# A helical minibinder against a DUF6538 protein

The target was a DUF6538 domain-containing protein from Camelimonas lactis, possibly a single domain of it: MVLSMARPFKHPKTGMYWFRRVVPKDLQALVGKREERRSLRTKDPAKAREAHSAVAAEVEAHWAALRSPALTLNNREIVALAGTVYAEMVAQFAGEPGSPSTWDHVLRIDQEFRQAGKLEEWNGAMVDTLLRRKALHVDATTRARLYDHESPRLSVP

The starting design was a 64-residue minibinder: MKEMLRQFKRITKRLNLDDEEREKAEKIIEKYEKKMEEIGGGDDYEILKEMVKDAKDFLFYVLV

The two are predicted to dock like this:
């Protein structure tokens, strides 16, 4: 793929390196913008080259997924995707000494967003990041099920 | 709120964050220290919800 051969763009005023690519015309409606721009968050050329390669690979995989038909995932696939993220988050918070009540706090807030019908606000960015990094293009129903599904026992009542 | 921010600080010290990730974490910490100072050190549930969301979004960003 030719896209991975581009070099970091150095911002002339700040010296910060950027990834910059024109979104192909056929994908602009799906991506929602004409140009993919991301700060590489470094002024070091060597770190910028490494970060640029990683971003380029992610962008290319994401664009390839968008050119494929949108997938409908079954419940097992949805649970697997959401469960992996949730388990890692739980492990990080559970690793803190003397703070089991922190989990009750997180779960209560999650339940409040669920009861208010605001689970997209709560989980949408996480779901979108997950889909992009897994190079998955899913239909809107599957996306909604992903941000709804993180706590199956809380969604049963 | 103070316990949640303290826990977030401990997590960010435990993780092997690169310079950009550490700066992002420090901005989150500074944001909520400032908000807590503005309300006089009390608790505010809406601010707590924002803090928990920012913390979990950051951790997801780092771990994935």
């Amino acid at each position: 793929m030719v896209l991975s051969m581009a070099r970091p763009f150095k911002h002339p005023k700040t010296g910060m390196y950027w990834f910059r690519r024109v979104v192909p015309k056929d994908l602009q409606a799906l991506v929602g913008k004409r140009e993919e721009r991301r700060s590489l968050r470094t002024k070091d050329p060597a770190k910028a080259r490494e970060a640029h390669s990683a971003v380029a690979a992610e962008v290319e995989a994401h664009w390839a997924a968008l050119r494929s038909p949108a997938l409908t995932l079954n419940n097992r696939e949805i649970v697997a995707l959401a469960g992996t993220v949730y388990a890692e988050m739980v492990a990080q918070f559970a690793g803190e000494p003397g703070s089991p009540s922190t989990w009750d706090h997180v779960l209560r807030i999650d339940q409040e967003f669920r009861q208010a019908g605001k689970l997209e606000e709560w989980n949408g960015a996480m779901v979108d990041t997950l889909l992009r990094r897994k190079a998955l293009h899913v239909d809107a129903t599957t996306r909604a099920r992903l941000y709804d599904h993180e706590s199956p026992r809380l969604s049963v009542p | 709120m103070k316990e949640m921010l303290r826990q977030f600080k401990r997590i960010t010290k435990r993780l092997n964050l690169d310079d950009e990730e550490r700066e992002k974490a420090e901005k989150i910490i500074e944001k909520y220290e400032k908000k807590m100072e503005e309300i006089g050190g009390g608790d505010d549930y809406e601010i707590l919800k924002e803090m928990v969301k920012d913390a979990k979004d950051f951790l997801f960003y780092v771990l994935v």

The site was largely helical. Target residues V85, M89, F93, V106, I109, W122, M126 and L130 formed a hydrophobic surface, accompanied by polar and charged groups including E96, T102, H105, E112 and R133. The binder's first helix lay against target F93, E96 and T102, while its third helix and tail reached from target E112 to R133. All structures here were computed, and every change in binding is a prediction rather than a measurement.

## 1. E20D

E20D left computed binding about the same, and the starting design remained the running best. In binder helix 2, the glutamate had made no persistent contact. The shorter aspartate rested against target M16, while binder L59 lost touch with target F93.

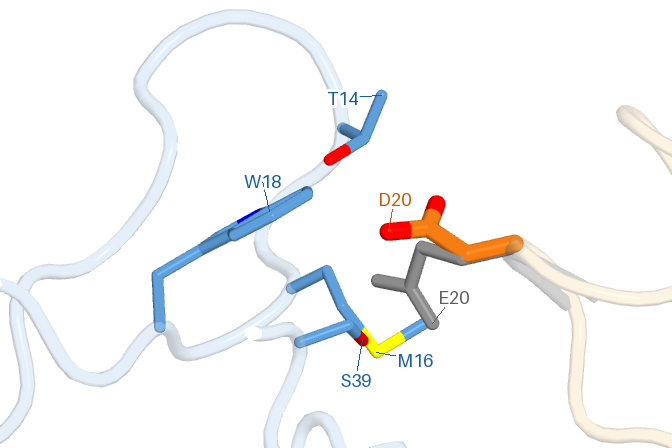
E20D near target T14, M16, W18 and S39, with the old binder laid onto the new pose, the old side chain gray, the new one orange and target residues blue. Here and below, any dashes link polar atoms that lie close in one sampled model; only those that persist from model to model count as bonds in the text.

## 2. L48D

With L48D, computed binding went up, and this mutant became the running best. The leucine in binder helix 3 had leaned on target H105; the aspartate hydrogen-bonded to it. A histidine ring can donate a hydrogen bond to a carboxylate, which plausibly explains the gain. Elsewhere, the backbone of binder N16 acquired a bond to target R41.

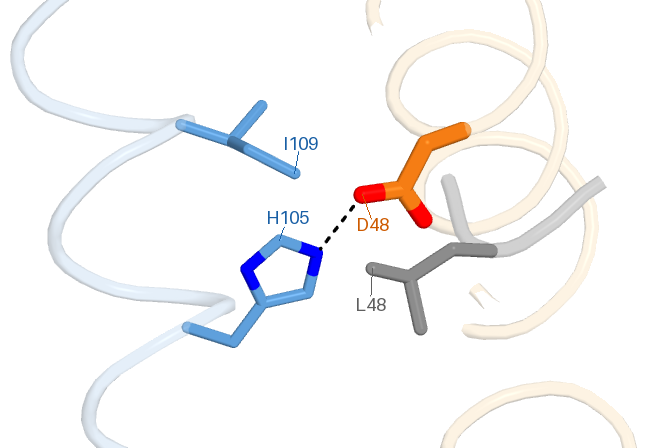
L48D beside target H105 and I109.

## 3. Q7W

Q7W was predicted to improve binding and was carried forward. In the running best, this helix 1 glutamine had only grazed target S99 and T102. Tryptophan lay against target F93, G98 and T102 and hydrogen-bonded to S99. An indole offers both a broad face and an NH donor, a combination that probably suited this partly polar patch.

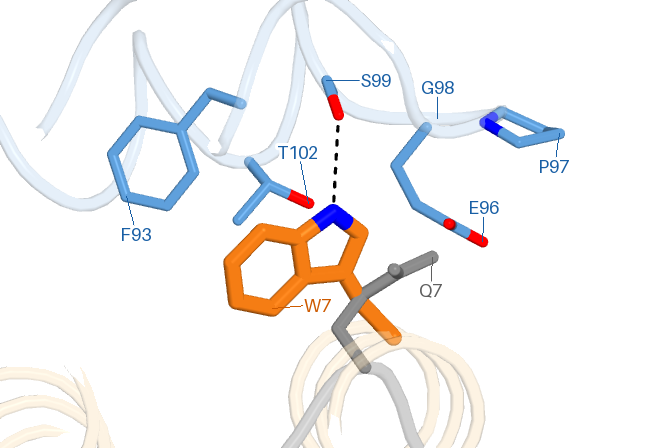
Q7W among target F93, G98, S99 and T102.

## 4. W7V + V64W

Computed binding went down with W7V + V64W, and neither mutation was kept. Binder V7 still touched target F93 and T102 but lost G98 and the bond to S99. At the binder's end, W64 traded packing against target T129 and R133 for T84 and V85, retaining the backbone bond to R133. Loss of the indole at position 7 is a plausible cause, though the effects were not separated.

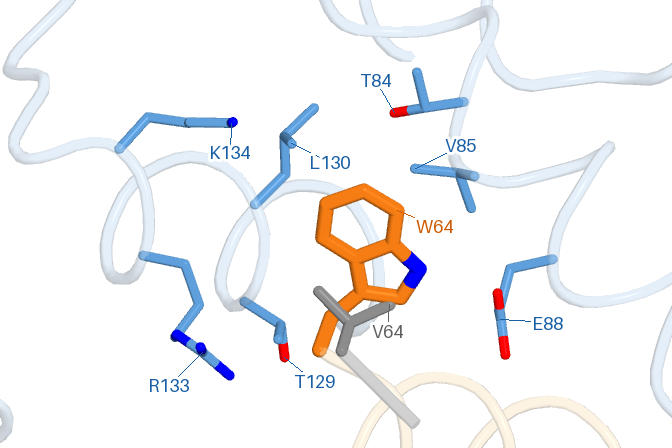
V64W near target T84, V85, T129 and R133.

## 5. R10E

R10E made little difference to predicted binding, so the running best stood. The arginine in binder helix 1 had formed a salt bridge with target E96 and a hydrogen bond to the backbone of P97. Glutamate merely rested against P97. Tolerance of a charge reversal suggests that the bridge contributed little, although new packing by binder M4, W7 and I11 may have compensated.

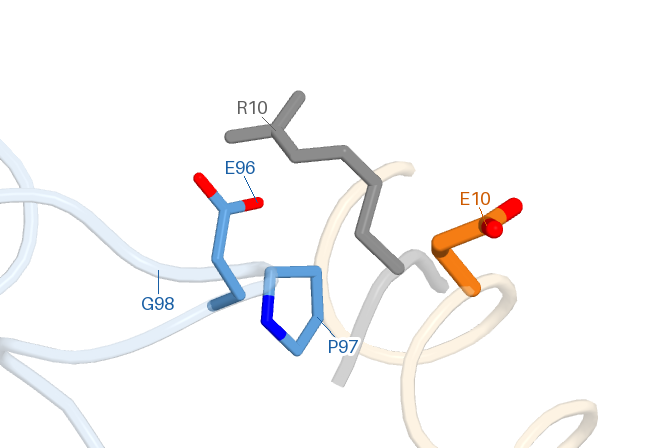
R10E beside target E96, P97 and G98.

## 6. E3D + M4F

The helix 1 pair E3D + M4F was predicted to impair binding and was dropped. Binder position 3 made no lasting contact with either side chain. F4 kept methionine's contact with target T102 and added V106, but binder W7 and R10 lost their bonds to target S99 and P97, respectively. The rigid ring may have disturbed its neighbours, or aspartate may have weakened the helix.

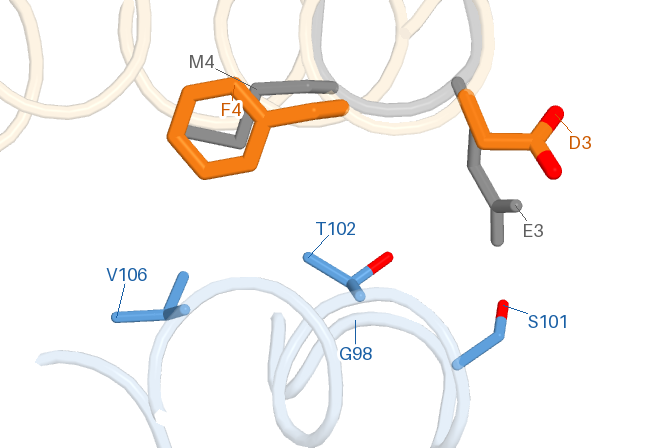
E3D + M4F with target G98, S101, T102 and V106.

## 7. D19E + Y61D

D19E + Y61D raised computed binding, and both mutations entered the running best. In binder helix 2, D19 had only brushed target T14 and M16, whereas the longer glutamate hydrogen-bonded to target H11. In helix 3, an unengaged tyrosine gave way to an aspartate that formed a salt bridge with target R132 and bonded through its backbone to R133. Either set of polar contacts could account for the gain.

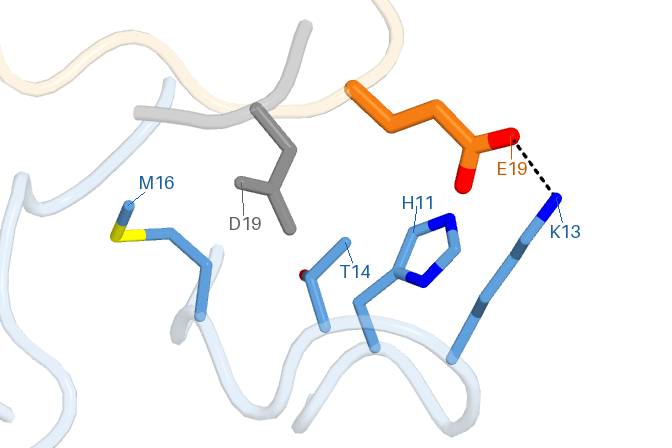
D19E near target H11, K13, T14 and M16.

## 8. E26K + V64E

Computed binding went up with E26K + V64E, which became the running best. Position 26, in binder helix 2, had no settled target partner before or after. Binder E64 gave up valine's packing and backbone bond with target R133, which now bonded to the backbone of binder F60. These contacts do not readily explain the improvement or assign it to either mutation.

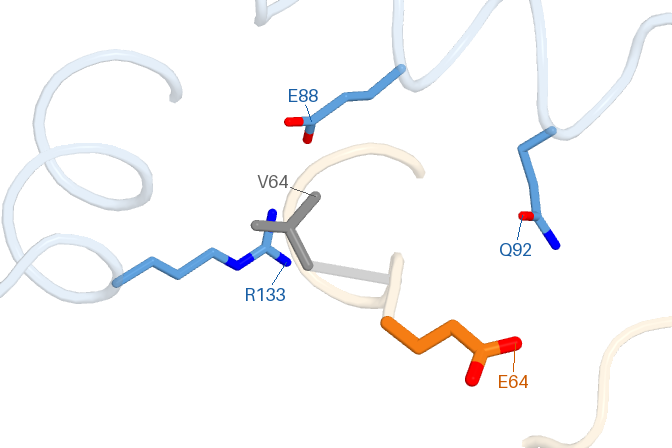
V64E with target E88, Q92 and R133.

## 9. D18N

D18N was predicted to impair binding severely and was discarded. The aspartate, in the loop after binder helix 1, had nestled against target W18 and S39. Asparagine hydrogen-bonded to S39 but left W18, and binder E20 lost its salt bridge with target R37. Since the two side chains are nearly equal in size, the charge or hydrogen-bonding pattern of aspartate probably helped position this loop.

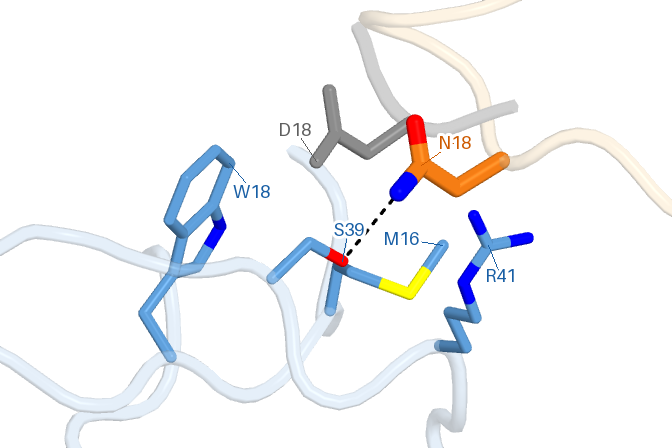
D18N among target M16, W18, S39 and R41.

## 10. D48W + K53P

With D48W + K53P, computed binding fell steeply, and the running best was unchanged. Binder D48 had bonded to target H105, and binder K53 had lain against target E121 and W122. The mutant could not be placed reliably on the target, so its contacts are unknown. Proline may have distorted helix 3, and tryptophan may have been too bulky beside the histidine.

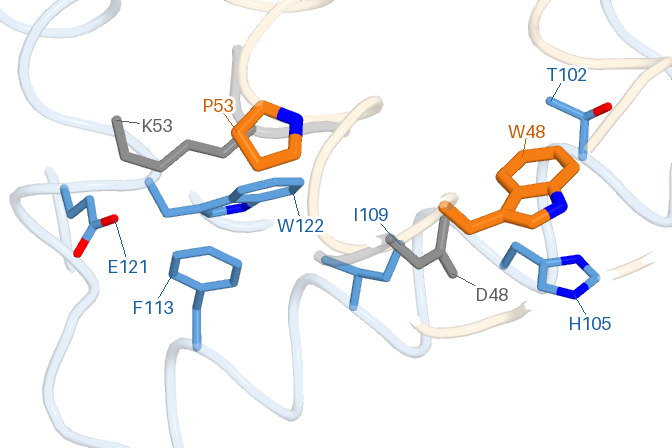
D48W + K53P with target H105, I109, E121 and W122.

## 11. L59Q + D61A

L59Q + D61A also sent computed binding far down and was not retained. Binder position 59 moved from the ring of target F93 to Q92, while A61 lost the bonds that aspartate had by then been making to target T129 and R133. Binder W7 also lost its hold on target G98 and S99. Helix 3 thus gave up hydrophobic and polar contacts together, and either loss could have been costly.

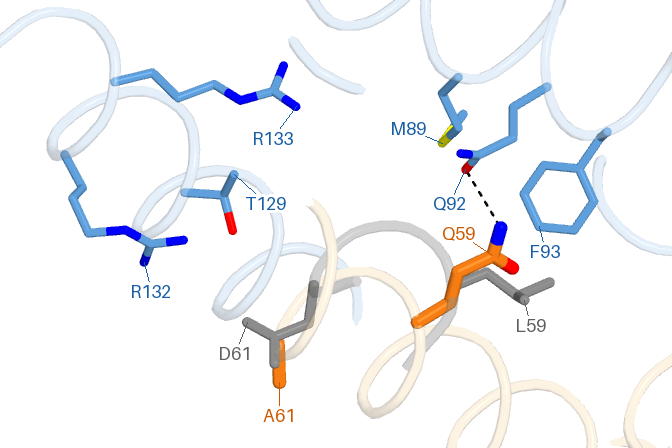
L59Q + D61A near target Q92, F93, T129 and R133.

## 12. R10Y

Predicted binding held roughly level with R10Y, which was not adopted. Tyrosine hydrogen-bonded to target E96 and lay against E96 and P97, replacing arginine's salt bridge and its bond to the target backbone. A positive charge again appeared dispensable here.

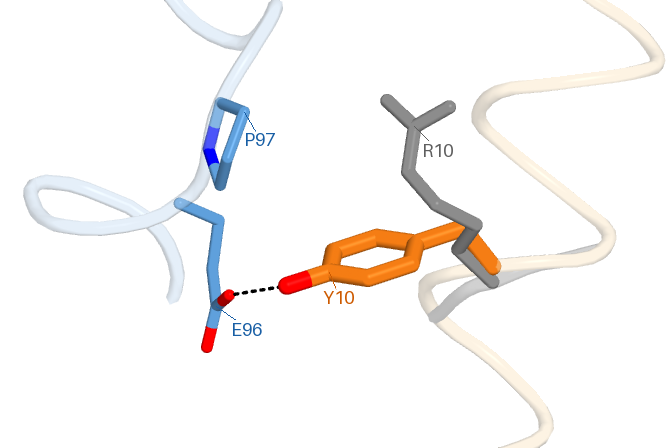
R10Y beside target E96 and P97.

## 13. W7M + D48E

A large drop in computed binding followed W7M + D48E, and the pair was rejected. Methionine covered much of tryptophan's patch but lost target W103 and the hydrogen bond to S99. Binder E48 still bonded to target H105, while binder L15 and L59 both parted from target F93. Losing the ring or lengthening the acid may have shifted how the helices sat.

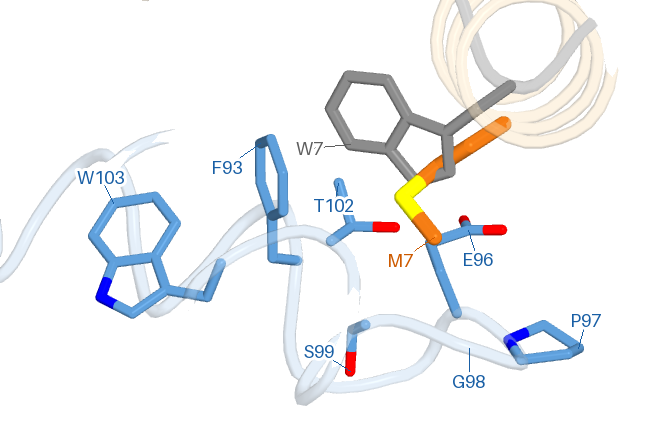
W7M among target F93, G98, S99, T102 and W103.

## 14. R10H

R10H had no appreciable effect on computed binding, and arginine stayed. Histidine made a hydrogen bond to target E96 in place of the salt bridge and lost the bond to the P97 backbone. Like glutamate and tyrosine, it suggested a permissive position.

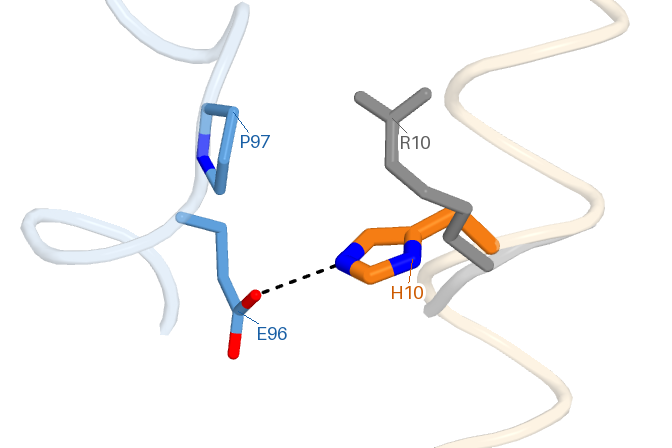
R10H beside target E96 and P97.

## 15. L59F

L59F was predicted to impair binding greatly, so leucine remained. Phenylalanine preserved the contact with target F93 and added M89, but binder F60 lost target L130 and binder R10 lost its salt bridge with target E96. The larger ring probably fitted at the expense of the surrounding interface, so hydrophobicity alone seemed insufficient here.

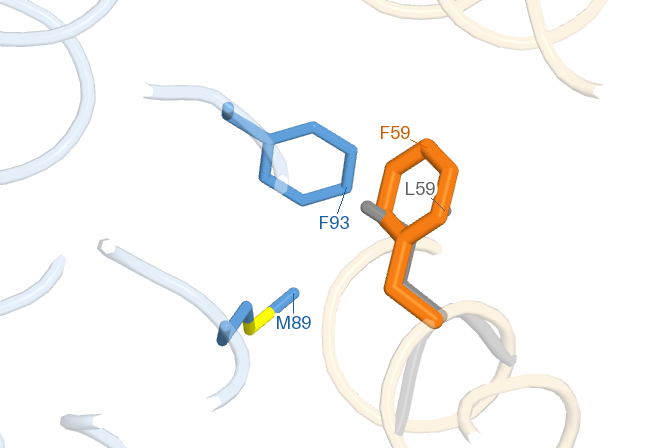
L59F with target M89 and F93.

## 16. R10K + K49R

Computed binding went down sharply with R10K + K49R, and neither was kept. Binder K10 touched target E96 without a salt bridge. In helix 3, R49 stayed against target I109 and F113 but lost lysine's packing and salt bridge with E112. The earlier tolerance at position 10 casts suspicion on K49R, although that mutation was never tested alone.

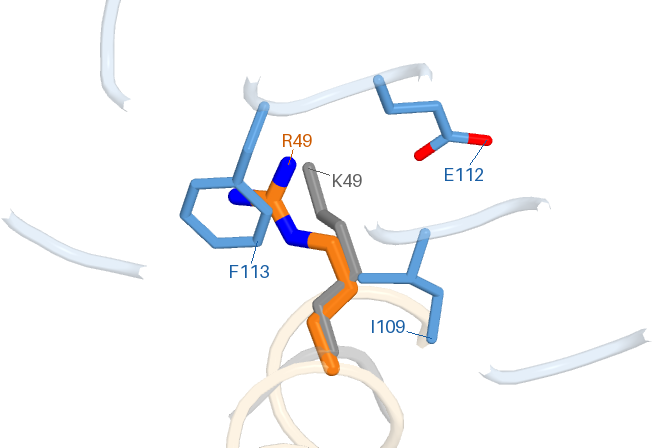
K49R near target I109, E112 and F113.

## 17. L63R

L63R caused a large fall in predicted binding and was set aside. In the binder's tail, leucine had sat against target M89 and Q92, with its backbone bonded to R133. Arginine engaged only Q92, adding a hydrogen bond there, and binder I11 and L15 lost target F93. A charged group was apparently a poor substitute for nonpolar packing beside the methionine.

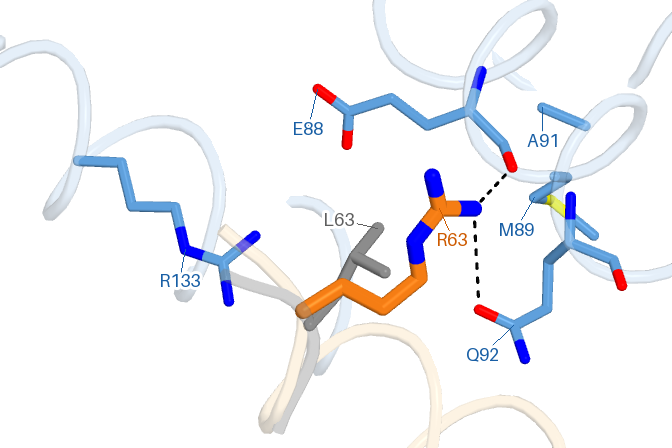
L63R with target E88, M89, Q92 and R133.

## 18. W7K + D61M

W7K + D61M was predicted to impair binding heavily, leaving the running best in place. Of tryptophan's partners, lysine retained only target T102, to which it hydrogen-bonded. Binder M61 just skimmed target T129 and R133, where aspartate had formed hydrogen bonds. Losses in either helix, or both, could explain the result.

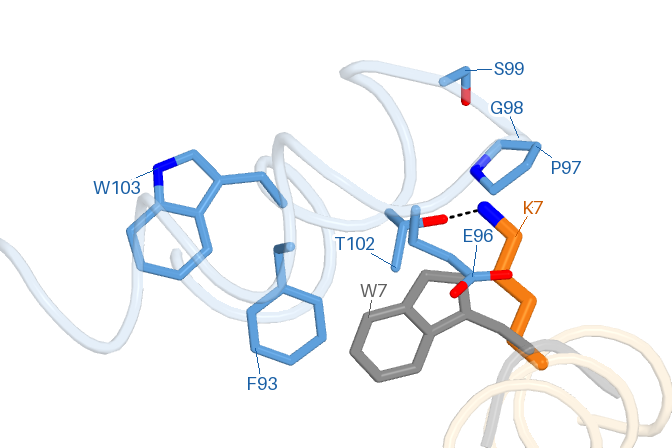
W7K among target F93, S99, T102 and W103.

## 19. D61F

Computed binding went down with D61F, and aspartate was retained. Phenylalanine found no stable partner, and the bonds to target T129 and R133 disappeared. Neighbouring binder F60 also lost target L130 and its own backbone bond to R133. This single mutation supports the inference that a small acid suited this arginine-rich edge better than a hydrophobic group.

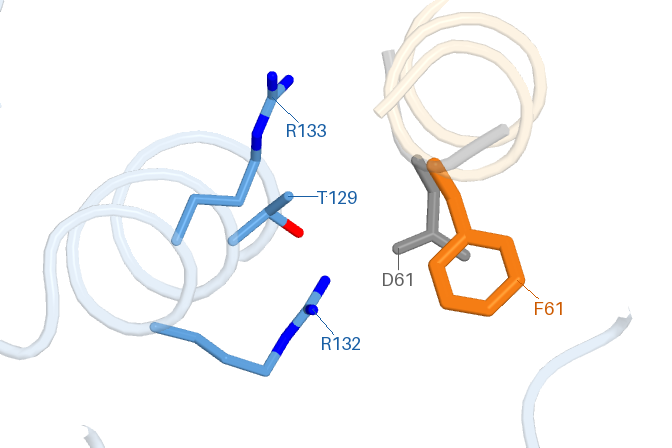
D61F near target T129, R132 and R133.

## The resulting design

The overall best was mutant 8, carrying Q7W + D19E + E26K + L48D + Y61D + V64E: MKEMLRWFKRITKRLNLDEEEREKAKKIIEKYEKKMEEIGGGDDYEIDKEMVKDAKDFLFDVLE

Its computed binding was far above that of the starting design, and its interface was modelled with confidence.

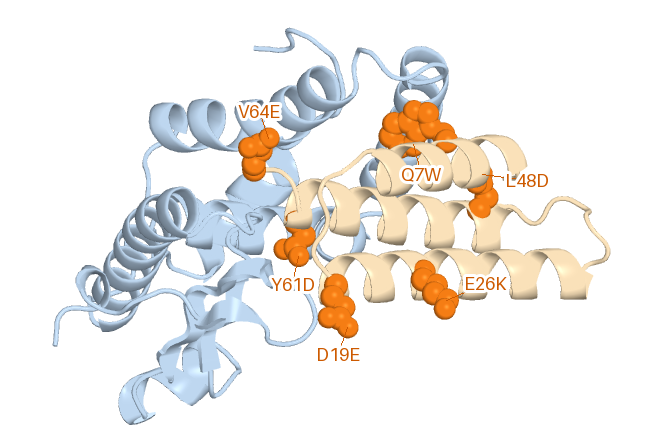
The final complex, with the target pale blue, the binder pale orange and side chains that differ from the start as orange spheres.

## What the target wants from a binder

The predictions favored tryptophan at binder position 7, spanning target F93 to W103 and bonding to S99. They also favored aspartate at binder position 48, facing target H105; at 18, against target W18 and S39; and at 61, beside target T129 and R133. Each preference had support from a single mutation.

Against target M89 and F93, the models favored leucines at binder positions 63 and 59. Binder V52, K56 and F60 covered more of the hydrophobic surface but were never varied. Lysines at binder positions 49 and 53 appeared worth keeping, on the weaker evidence of paired mutations, whereas position 10 accepted quite different side chains.

The predictions argued against aromatic rings at binder position 59 or 61, arginine at 63 and asparagine at 18, and less conclusively against smaller residues at 7 or proline within helix 3. A new local contact was often no advantage when established contacts elsewhere were lost with it.